Scientist: The target is ribosomal RNA large subunit methyltransferase H from Myxococcota.

Target sequence: MKISLYVCGRLKERYLQAAEAEYLKRLRPYCKLEVAEFRSDAALLAAVPAQAHVYAFDERGDDLSSVEFSELLAWEEQHGGGAQVIAAIGGADGHSDALRARARKLLCFGRMTIAHRLVRILVLEQIYRGHRILRGEPYHRD

Starting minibinder sequence: MNREEMLKEATKELPLGDKDAVAMLAWMFANGYDLEDIIMLARIFAREGRKEGKDDMTEDEAESVVRELYKLANQ

Backbone model:
């Protein structure tokens, strides 16, 4: 499965850069994952291939459990037809209506307030947990 | 221990020099994330915080605090 993380903005903090690098290292056995950074939500949207399946992280999105997220990953592996899966993360002002309309589903991280610059780390964690669950590895939680 | 209690305790015990980093770890505790991932991030945050002069907490100290918080969360 090919998964891309499309993000508005750059990581400036060393501790976040180091956290991202560690998750990318851990994800290598599970999927081909790349990170692309964009200056704006419009630039992000313009880069989305026509056949890609976009999942946008948005405060109005569904708060999936790790099991539910693993089922989403499994569905894309089995039925996605080899489409690139894109996890999209907006800037501080969130996603445009155009990007939301392009997204297959909107997702969120529950009710806890999370600083925008941390969202990409938690998305990487969710992808990691999702793959661990699919393989029946001890990392998942019901 | 409930989410609010975990956030308060994590904020008190992990002075990593970045309140958003602490809040992320507390959020992971509250949502039942794997202990080994929380430890991994806490160690990374402590190491990078020390390099930037933001905090004196070592990786091992950060791991010990996370393990103690985990015990409290499972009481």
């Amino acid at each position: 499965m090919k998964i891309s993380l499309y993000v508005c903005g750059r990581l400036k903090e060393r501790y976040l850069q180091a956290a991202e690098a560690e998750y990318l290292k851990r994800l290598r056995p599970y999927c081909k994952l790349e990170v692309a950074e964009f200056r704006s939500d419009a630039a992000l949207l313009a880069a989305v291939p026509a056949q890609a399946h976009v999942y946008a992280f948005d405060e109005r999105g569904d708060d999936l459990s790790s099991v539910e997220f693993s089922e989403l990953l499994a569905w894309e592996e089995q039925h996605g037809g080899g489409a690139q899966v894109i996890a999209a993360i907006g800037g501080a002002d969130g996603h445009s209506d155009a990007l939301r309309a392009r997204a297959r589903k909107l997702l969120c991280f529950g009710r806890m307030t999370i600083a925008h610059r941390l969202v990409r780390i938690l998305v990487l964690e969710q992808i990691y947990r999702g793959h661990r669950i699919l393989r029946g590895e001890p990392y998942h939680r019901d | 221990m409930n989410r609010e209690e975990m956030l308060k305790e994590a904020t008190k015990e992990l002075p990593l020099g970045d309140k958003d980093a602490v809040a992320m770890l507390a959020w992971m505790f509250a949502n039942g994330y794997d202990l080994e991932d929380i430890i991994m991030l806490a160690r990374i945050f402590a190491r990078e915080g020390r390099k930037e002069g933001k905090d004196d907490m070592t990786e091992d100290e950060a791991e010990s605090v996370v393990r103690e918080l985990y015990k409290l969360a499972n009481q």

Colleague: All the structures and binding effects here are computed predictions, not measurements.

Scientist: The first round is E48->Q. The binder's E48, on helix 3, rests against the target's Y15 and A18. Good idea or bad idea for binding?

Colleague: Bad idea; predicted binding drops sharply from the starting design. Q48 keeps both contacts and adds the target's R14, so lost packing doesn't explain it. Glutamine has a similar shape but no charge, which suggests that a negative charge near R14 may matter.

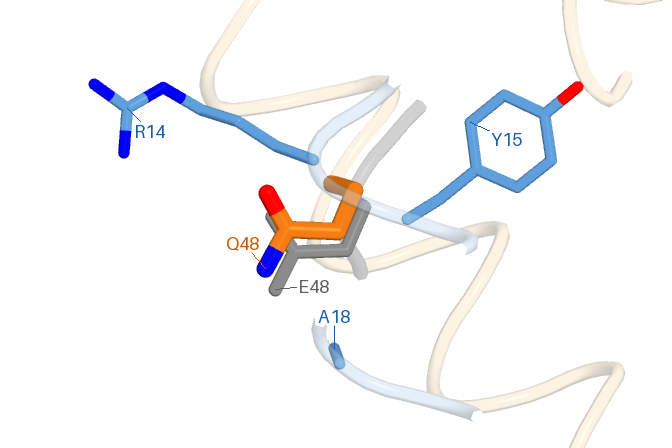
E48->Q beside target R14, Y15 and A18, with the old side chain gray, the new one orange and target residues blue. The close-ups each come from a single predicted structure, whose polar contacts are dashed; the text goes by what most predictions agree on, which may be fewer bonds.

Scientist: Is M28->A/E48->D worth pursuing? It shortens that same glutamate and trims M28 on helix 2, which touches the target's L122.

Colleague: No, it is predicted to bind far worse, and no reliable bound arrangement emerges. Alanine may leave L122 uncovered, and aspartate keeps the charge with less reach. Either mutation, or both, could be responsible.

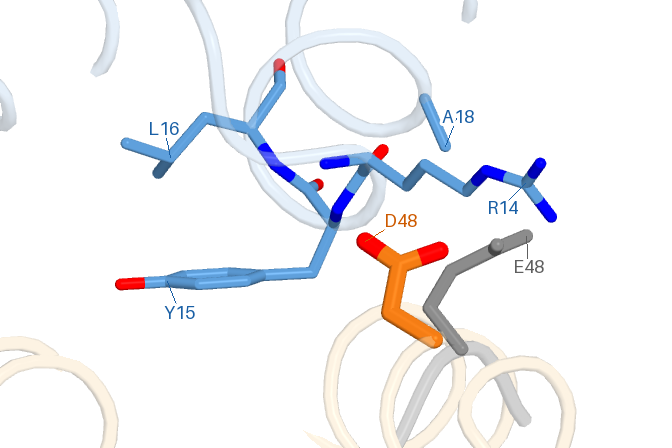
E48->D, overlaid on the earlier design's pose, near target R14, Y15, L16 and A18.

Scientist: Explain whether E48->W, putting a large ring at the position beside the target's Y15 and A18, gains or loses affinity.

Colleague: It loses a great deal of predicted affinity, and its placement on the target is uncertain. Taken together, these variants suggest that the position suits glutamate's combination of length and charge. The starting design remains the running best.

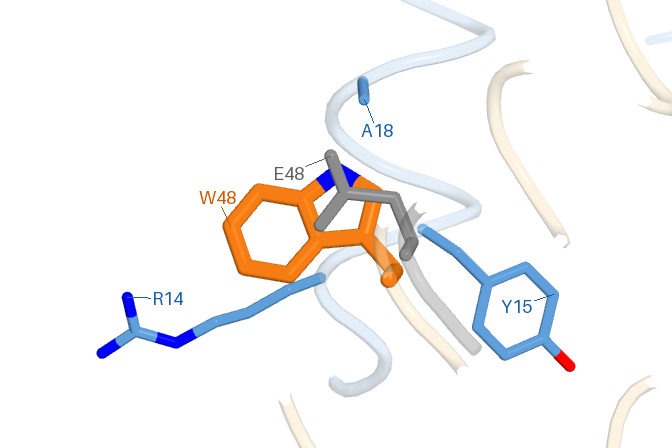
E48->W with target R14, Y15 and A18.

Scientist: D37 on helix 3 forms a salt bridge with the target's R26 and lies against its E125. Is D37->S a good idea or a bad one?

Colleague: Good idea; predicted affinity rises, and this becomes the running best. S37 gives up the salt bridge and hydrogen-bonds to E125, while the binder's L41 shifts from target A19 to I121. Replacing repulsion between two carboxylates with a hydrogen bond probably outweighs the lost bridge.

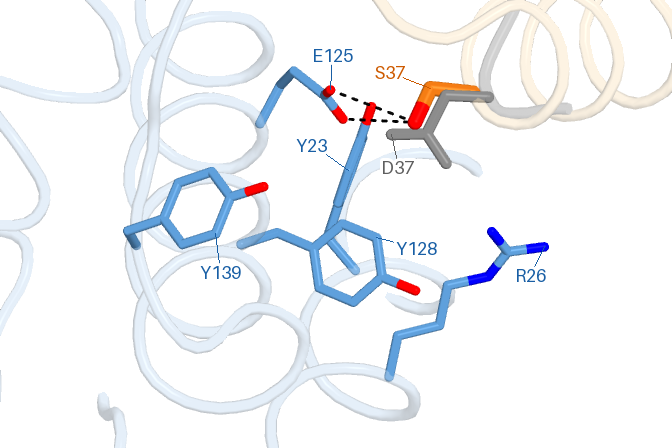
D37->S among target Y23, R26, E125, Y128 and Y139.

Scientist: With L41 on helix 3 now against the target's I121, is L41->Y worth pursuing?

Colleague: No, computed binding is far weaker, and there is no dependable pose to read contacts from. Tyrosine's longer ring and polar hydroxyl may not fit the hydrophobic space that leucine fills.

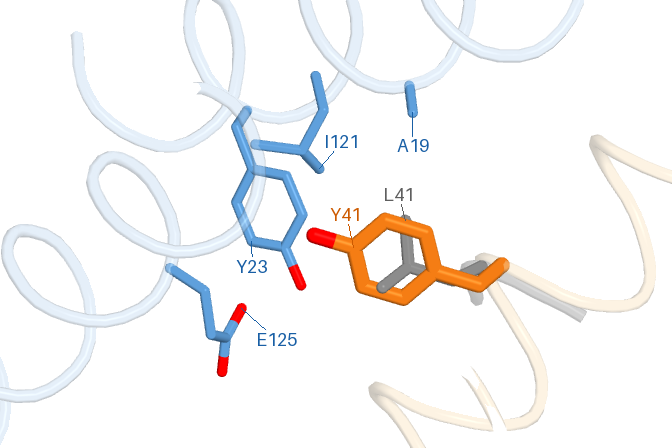
L41->Y near target A19, Y23, I121 and E125.

Scientist: F45, a turn along the same helix, leans on the target's Y15. Does F45->L gain or lose affinity against the running best?

Colleague: Neither; predicted affinity is about the same, so F45 stays. Leucine still meets Y15, and the binder's I44 now does too. Hydrophobic contact seems sufficient here without an aromatic ring.

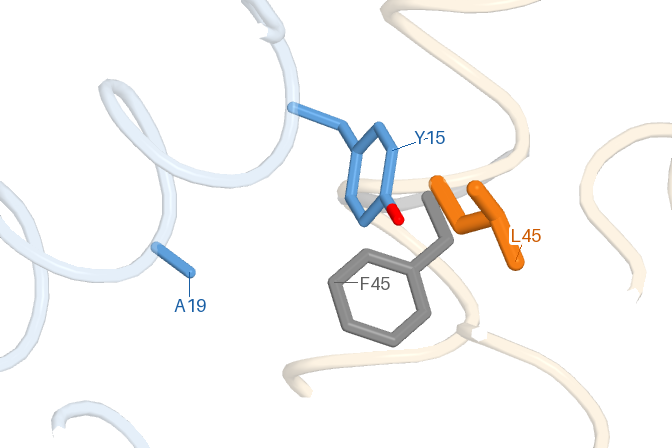
F45->L beside target Y15 and A19.

Scientist: G49 on helix 3 has no lasting contact with the target. G49->L: good idea or bad?

Colleague: Good idea; modelled binding improves, and L49 is carried forward. It reaches the target's Y15, although the binder's D18 loses its salt bridge to target R117. Leucine probably buries more of the tyrosine ring, and it may also steady the helix better than flexible glycine.

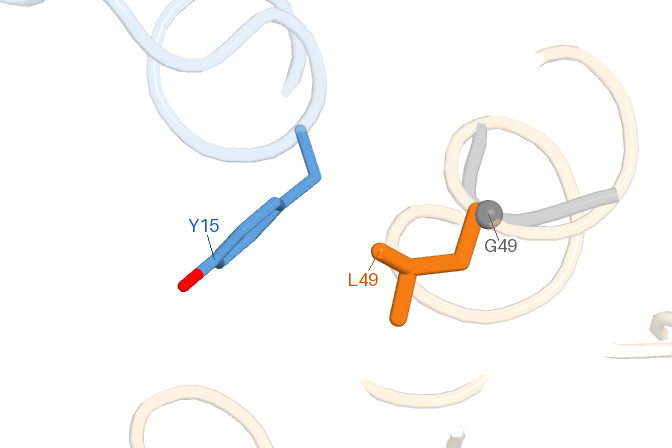
G49->L next to target Y15.

Scientist: On helix 2, D20 pairs with the target's R117, and W27 lies across its F109, M112, I114 and L122. Is D20->E/W27->Y worth pursuing?

Colleague: Not for binding, which is predicted to stay level, so neither is kept. E20 only grazes the target and lacks the salt bridge. Y27 retains I114 and L122 and hydrogen-bonds to the backbone of F109, which may offset some of the losses.

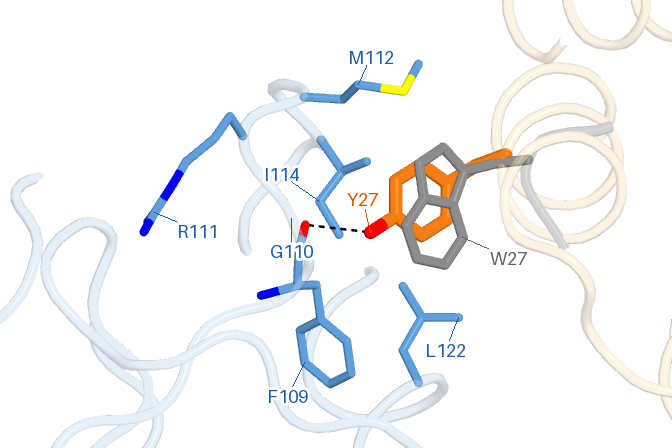
W27->Y with target F109, M112, I114 and L122.

Scientist: M40 on helix 3 nestles against the target's E22, Y23 and R26. Explain whether M40->N gains or loses affinity.

Colleague: It loses affinity in the prediction. N40 makes only glancing contacts, and the binder shifts on the target, rearranging contacts elsewhere. A short polar amide probably cannot cover the ring and side-chain stems that methionine reaches.

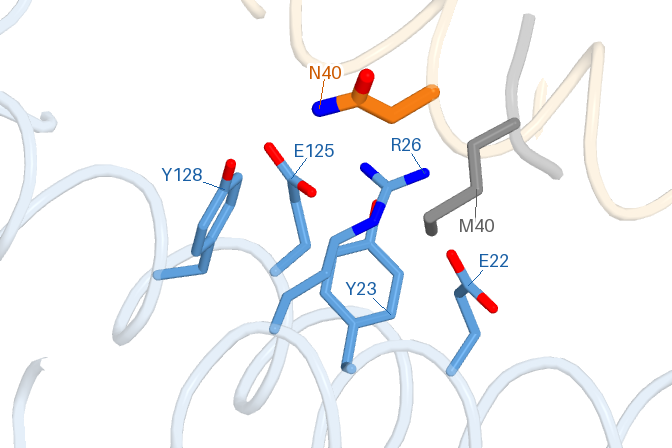
M40->N among target E22, Y23, R26, E125 and Y128.

Scientist: The binder's loop residue D34 forms a salt bridge with target R132, touches Y139 and hydrogen-bonds to the H140 backbone. Is D34->I a good idea or a bad one?

Colleague: Neither, really. Predicted binding holds steady, and the running best is unchanged. I34 keeps only the Y139 contact, so the aspartate's polar interactions may be worth little once the cost of shedding water is paid.

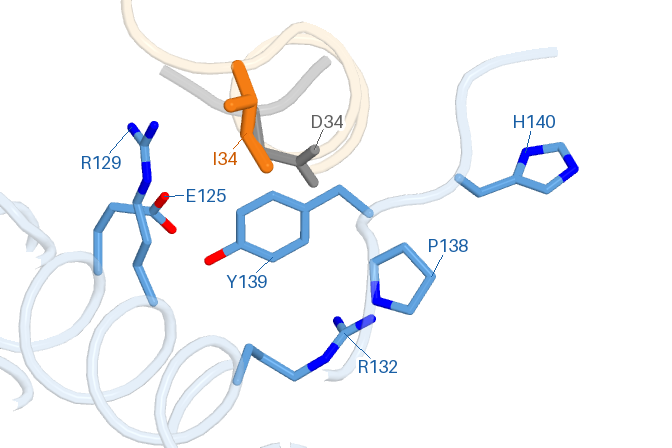
D34->I near target R129, R132, Y139 and H140.

Scientist: A21 on helix 2 sits against the target's Y15. Is A21->M worth pursuing?

Colleague: No, it is expected to bind worse. M21 still touches Y15 and binder D18 regains its bridge to target R117, but binder L41 loses contact with target Y23. The larger side chain may crowd a spot where the two proteins approach closely.

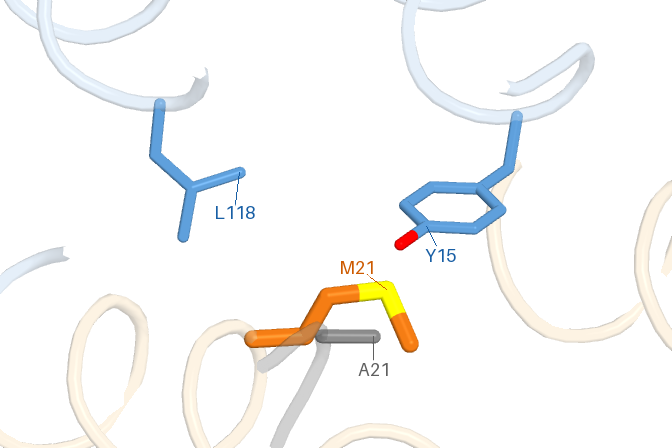
A21->M beside target Y15 and L118.

Scientist: M24 on helix 2 contacts the target's L118, I121 and L122, while D34 still meets its R132, Y139 and H140. Does M24->L/D34->P gain or lose affinity?

Colleague: It gains predicted affinity, and both mutations enter the running best. L24 covers the same hydrophobic patch, and P34 rests on target R129, Y139 and H140. Leucine may fill the patch with less flexibility to lose, and proline may stiffen the loop, but this round cannot divide the credit.

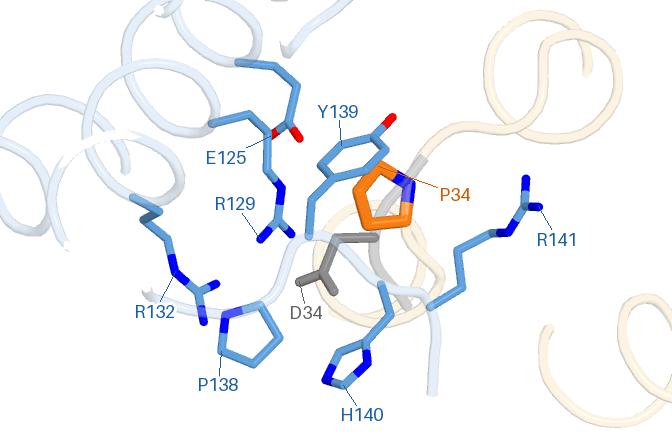
D34->P with target R129, R132, Y139 and H140.

Scientist: Early in helix 3, L35 touches the target's D142, and E36 forms salt bridges with its R26, R129 and R132. L35->H/E36->W: good idea or bad?

Colleague: Neither; computed binding hardly moves, and the pair is not kept. H35 has no persistent contact, while W36 lies against target H140 and R141. That new packing may compensate for the missing salt bridges.

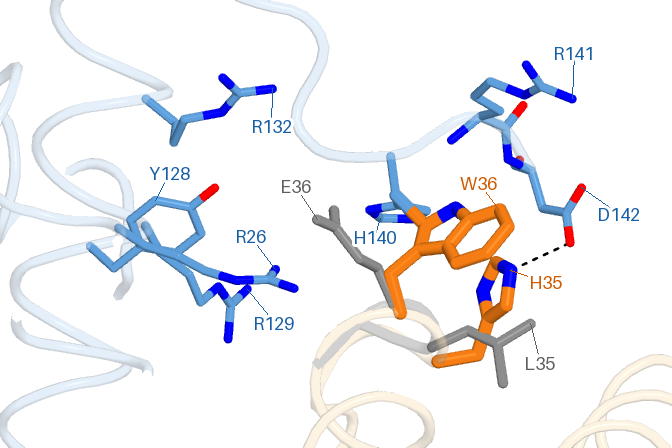
L35->H/E36->W near target R26, R129, R132, H140, R141 and D142.

Scientist: E68 on helix 4 makes no stable contact with the target. Is E68->R worth pursuing?

Colleague: Not for binding; the prediction is essentially unchanged, so E68 stays. R68 doesn't engage the target either, and the charge reversal is probably too far from the interface to matter.

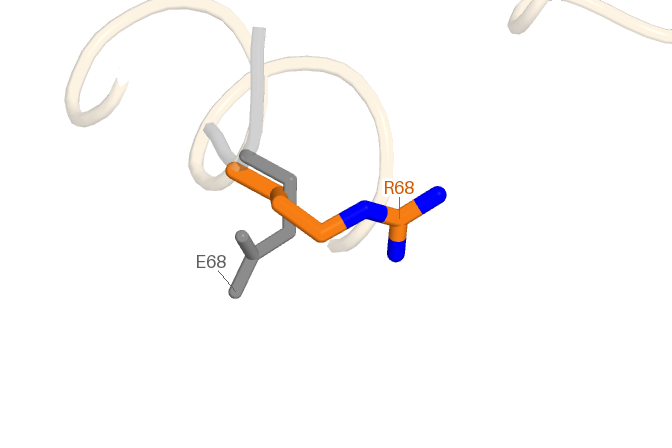
E68->R, with no target residue close enough to be drawn.

Scientist: In the current running best, A21 touches the target's Y15 and also hydrogen-bonds to it through the binder's backbone. Explain whether A21->M gains or loses affinity in this setting.

Colleague: It loses predicted affinity, this time by a large margin. M21 still touches Y15, but the backbone hydrogen bond disappears, as does the binder's L49 contact with that ring. Extra bulk here probably disturbs the fit around Y15.

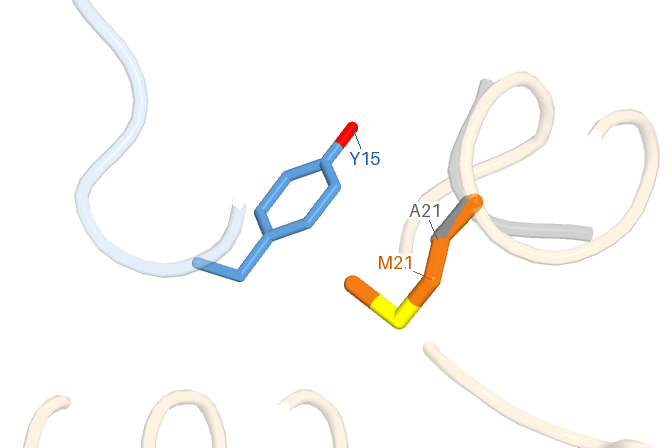
A21->M next to target Y15.

Scientist: Back in the loop, P34 rests on the target's R129, Y139 and H140. Is P34->N a good idea or a bad one?

Colleague: Neither, really. Modelled binding holds steady, and P34 stays. N34 keeps only Y139, so this position seems tolerant. That hints that M24->L matters more in the earlier pair, though it is never tested alone.

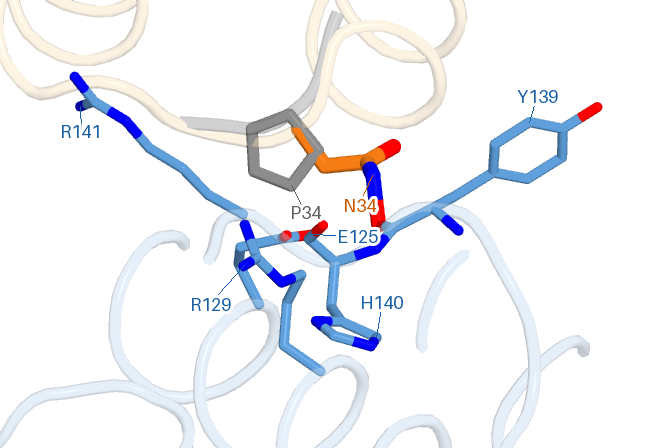
P34->N among target E125, R129, Y139, H140 and R141.

Scientist: R47 on helix 3 just brushes the target's A18. Is R47->M worth pursuing?

Colleague: Not for binding, which is predicted to be about the same, so R47 remains. M47 finds no steady partner on the target. The position probably lies too near the interface's edge to contribute much.

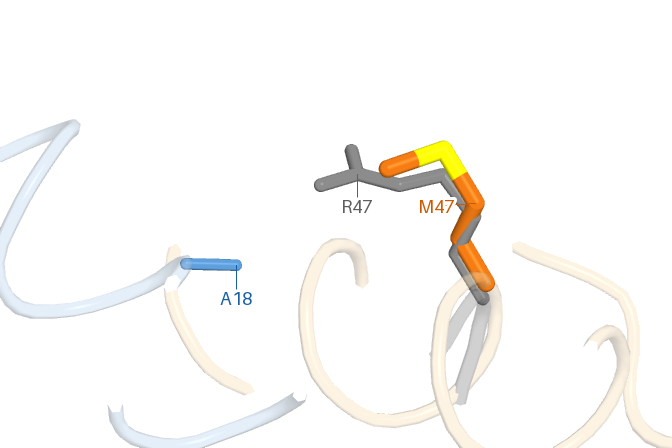
R47->M beside target A18.

Scientist: M40 still lies against the target's E22, Y23 and R26. Does M40->Y gain or lose affinity compared with the running best?

Colleague: It loses predicted affinity. Y40 touches Y23 and R26 and hydrogen-bonds to the E22 backbone, so its own contacts don't explain the drop. Elsewhere, binder L41 loses target A19, and binder D20 comes near the like-charged target E13. Methionine's flexible, nonpolar chain may fit better than either a rigid ring or a short amide.

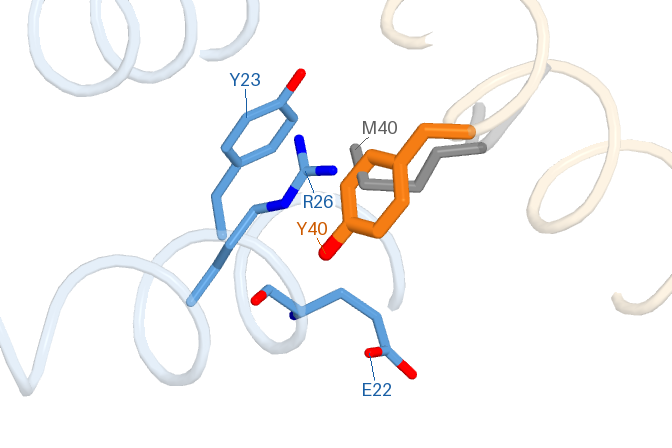
M40->Y with target E22, Y23 and R26.

Scientist: Which design is best overall?

Colleague: The one carrying M24->L/D34->P/S37 in place of D37, together with G49->L. It is predicted to bind far better than the start, with a confidently modelled interface.

Final sequence: MNREEMLKEATKELPLGDKDAVALLAWMFANGYPLESIIMLARIFARELRKEGKDDMTEDEAESVVRELYKLANQ

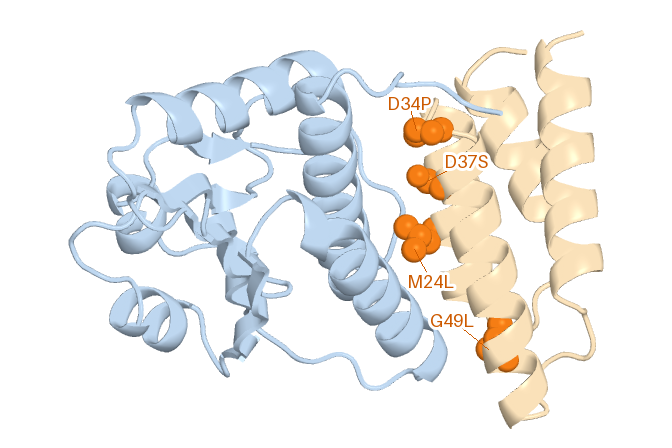
The whole final complex, with the target pale blue, the binder pale orange and side chains that differ from the start as orange spheres.

Scientist: So what does this target want from a binder?

Colleague: The predictions favor a close fit around the target's Y15. The binder supplies a hydrogen bond from D18, a small alanine at 21, phenylalanine or leucine at 45, and leucine at 49. Glutamate is preferred at 48, near the target's R14, which also forms a salt bridge with binder E52.

They also favor hydrophobic cover from helices 2 and 3. Binder L24, W27, M28 and L41 meet the target's patch around I114, L118, I121 and L122, while a flexible M40 lies along target E22, Y23 and R26. Beside the target's E125, a small neutral hydrogen-bonding residue at 37 does better than aspartate. Binder positions 34, 47 and 68 tolerate the substitutions tried.

The changes to avoid, going by the predictions, are added bulk at 21 or 41, asparagine or tyrosine at 40, a negative charge at 37, and replacement of the glutamate at 48.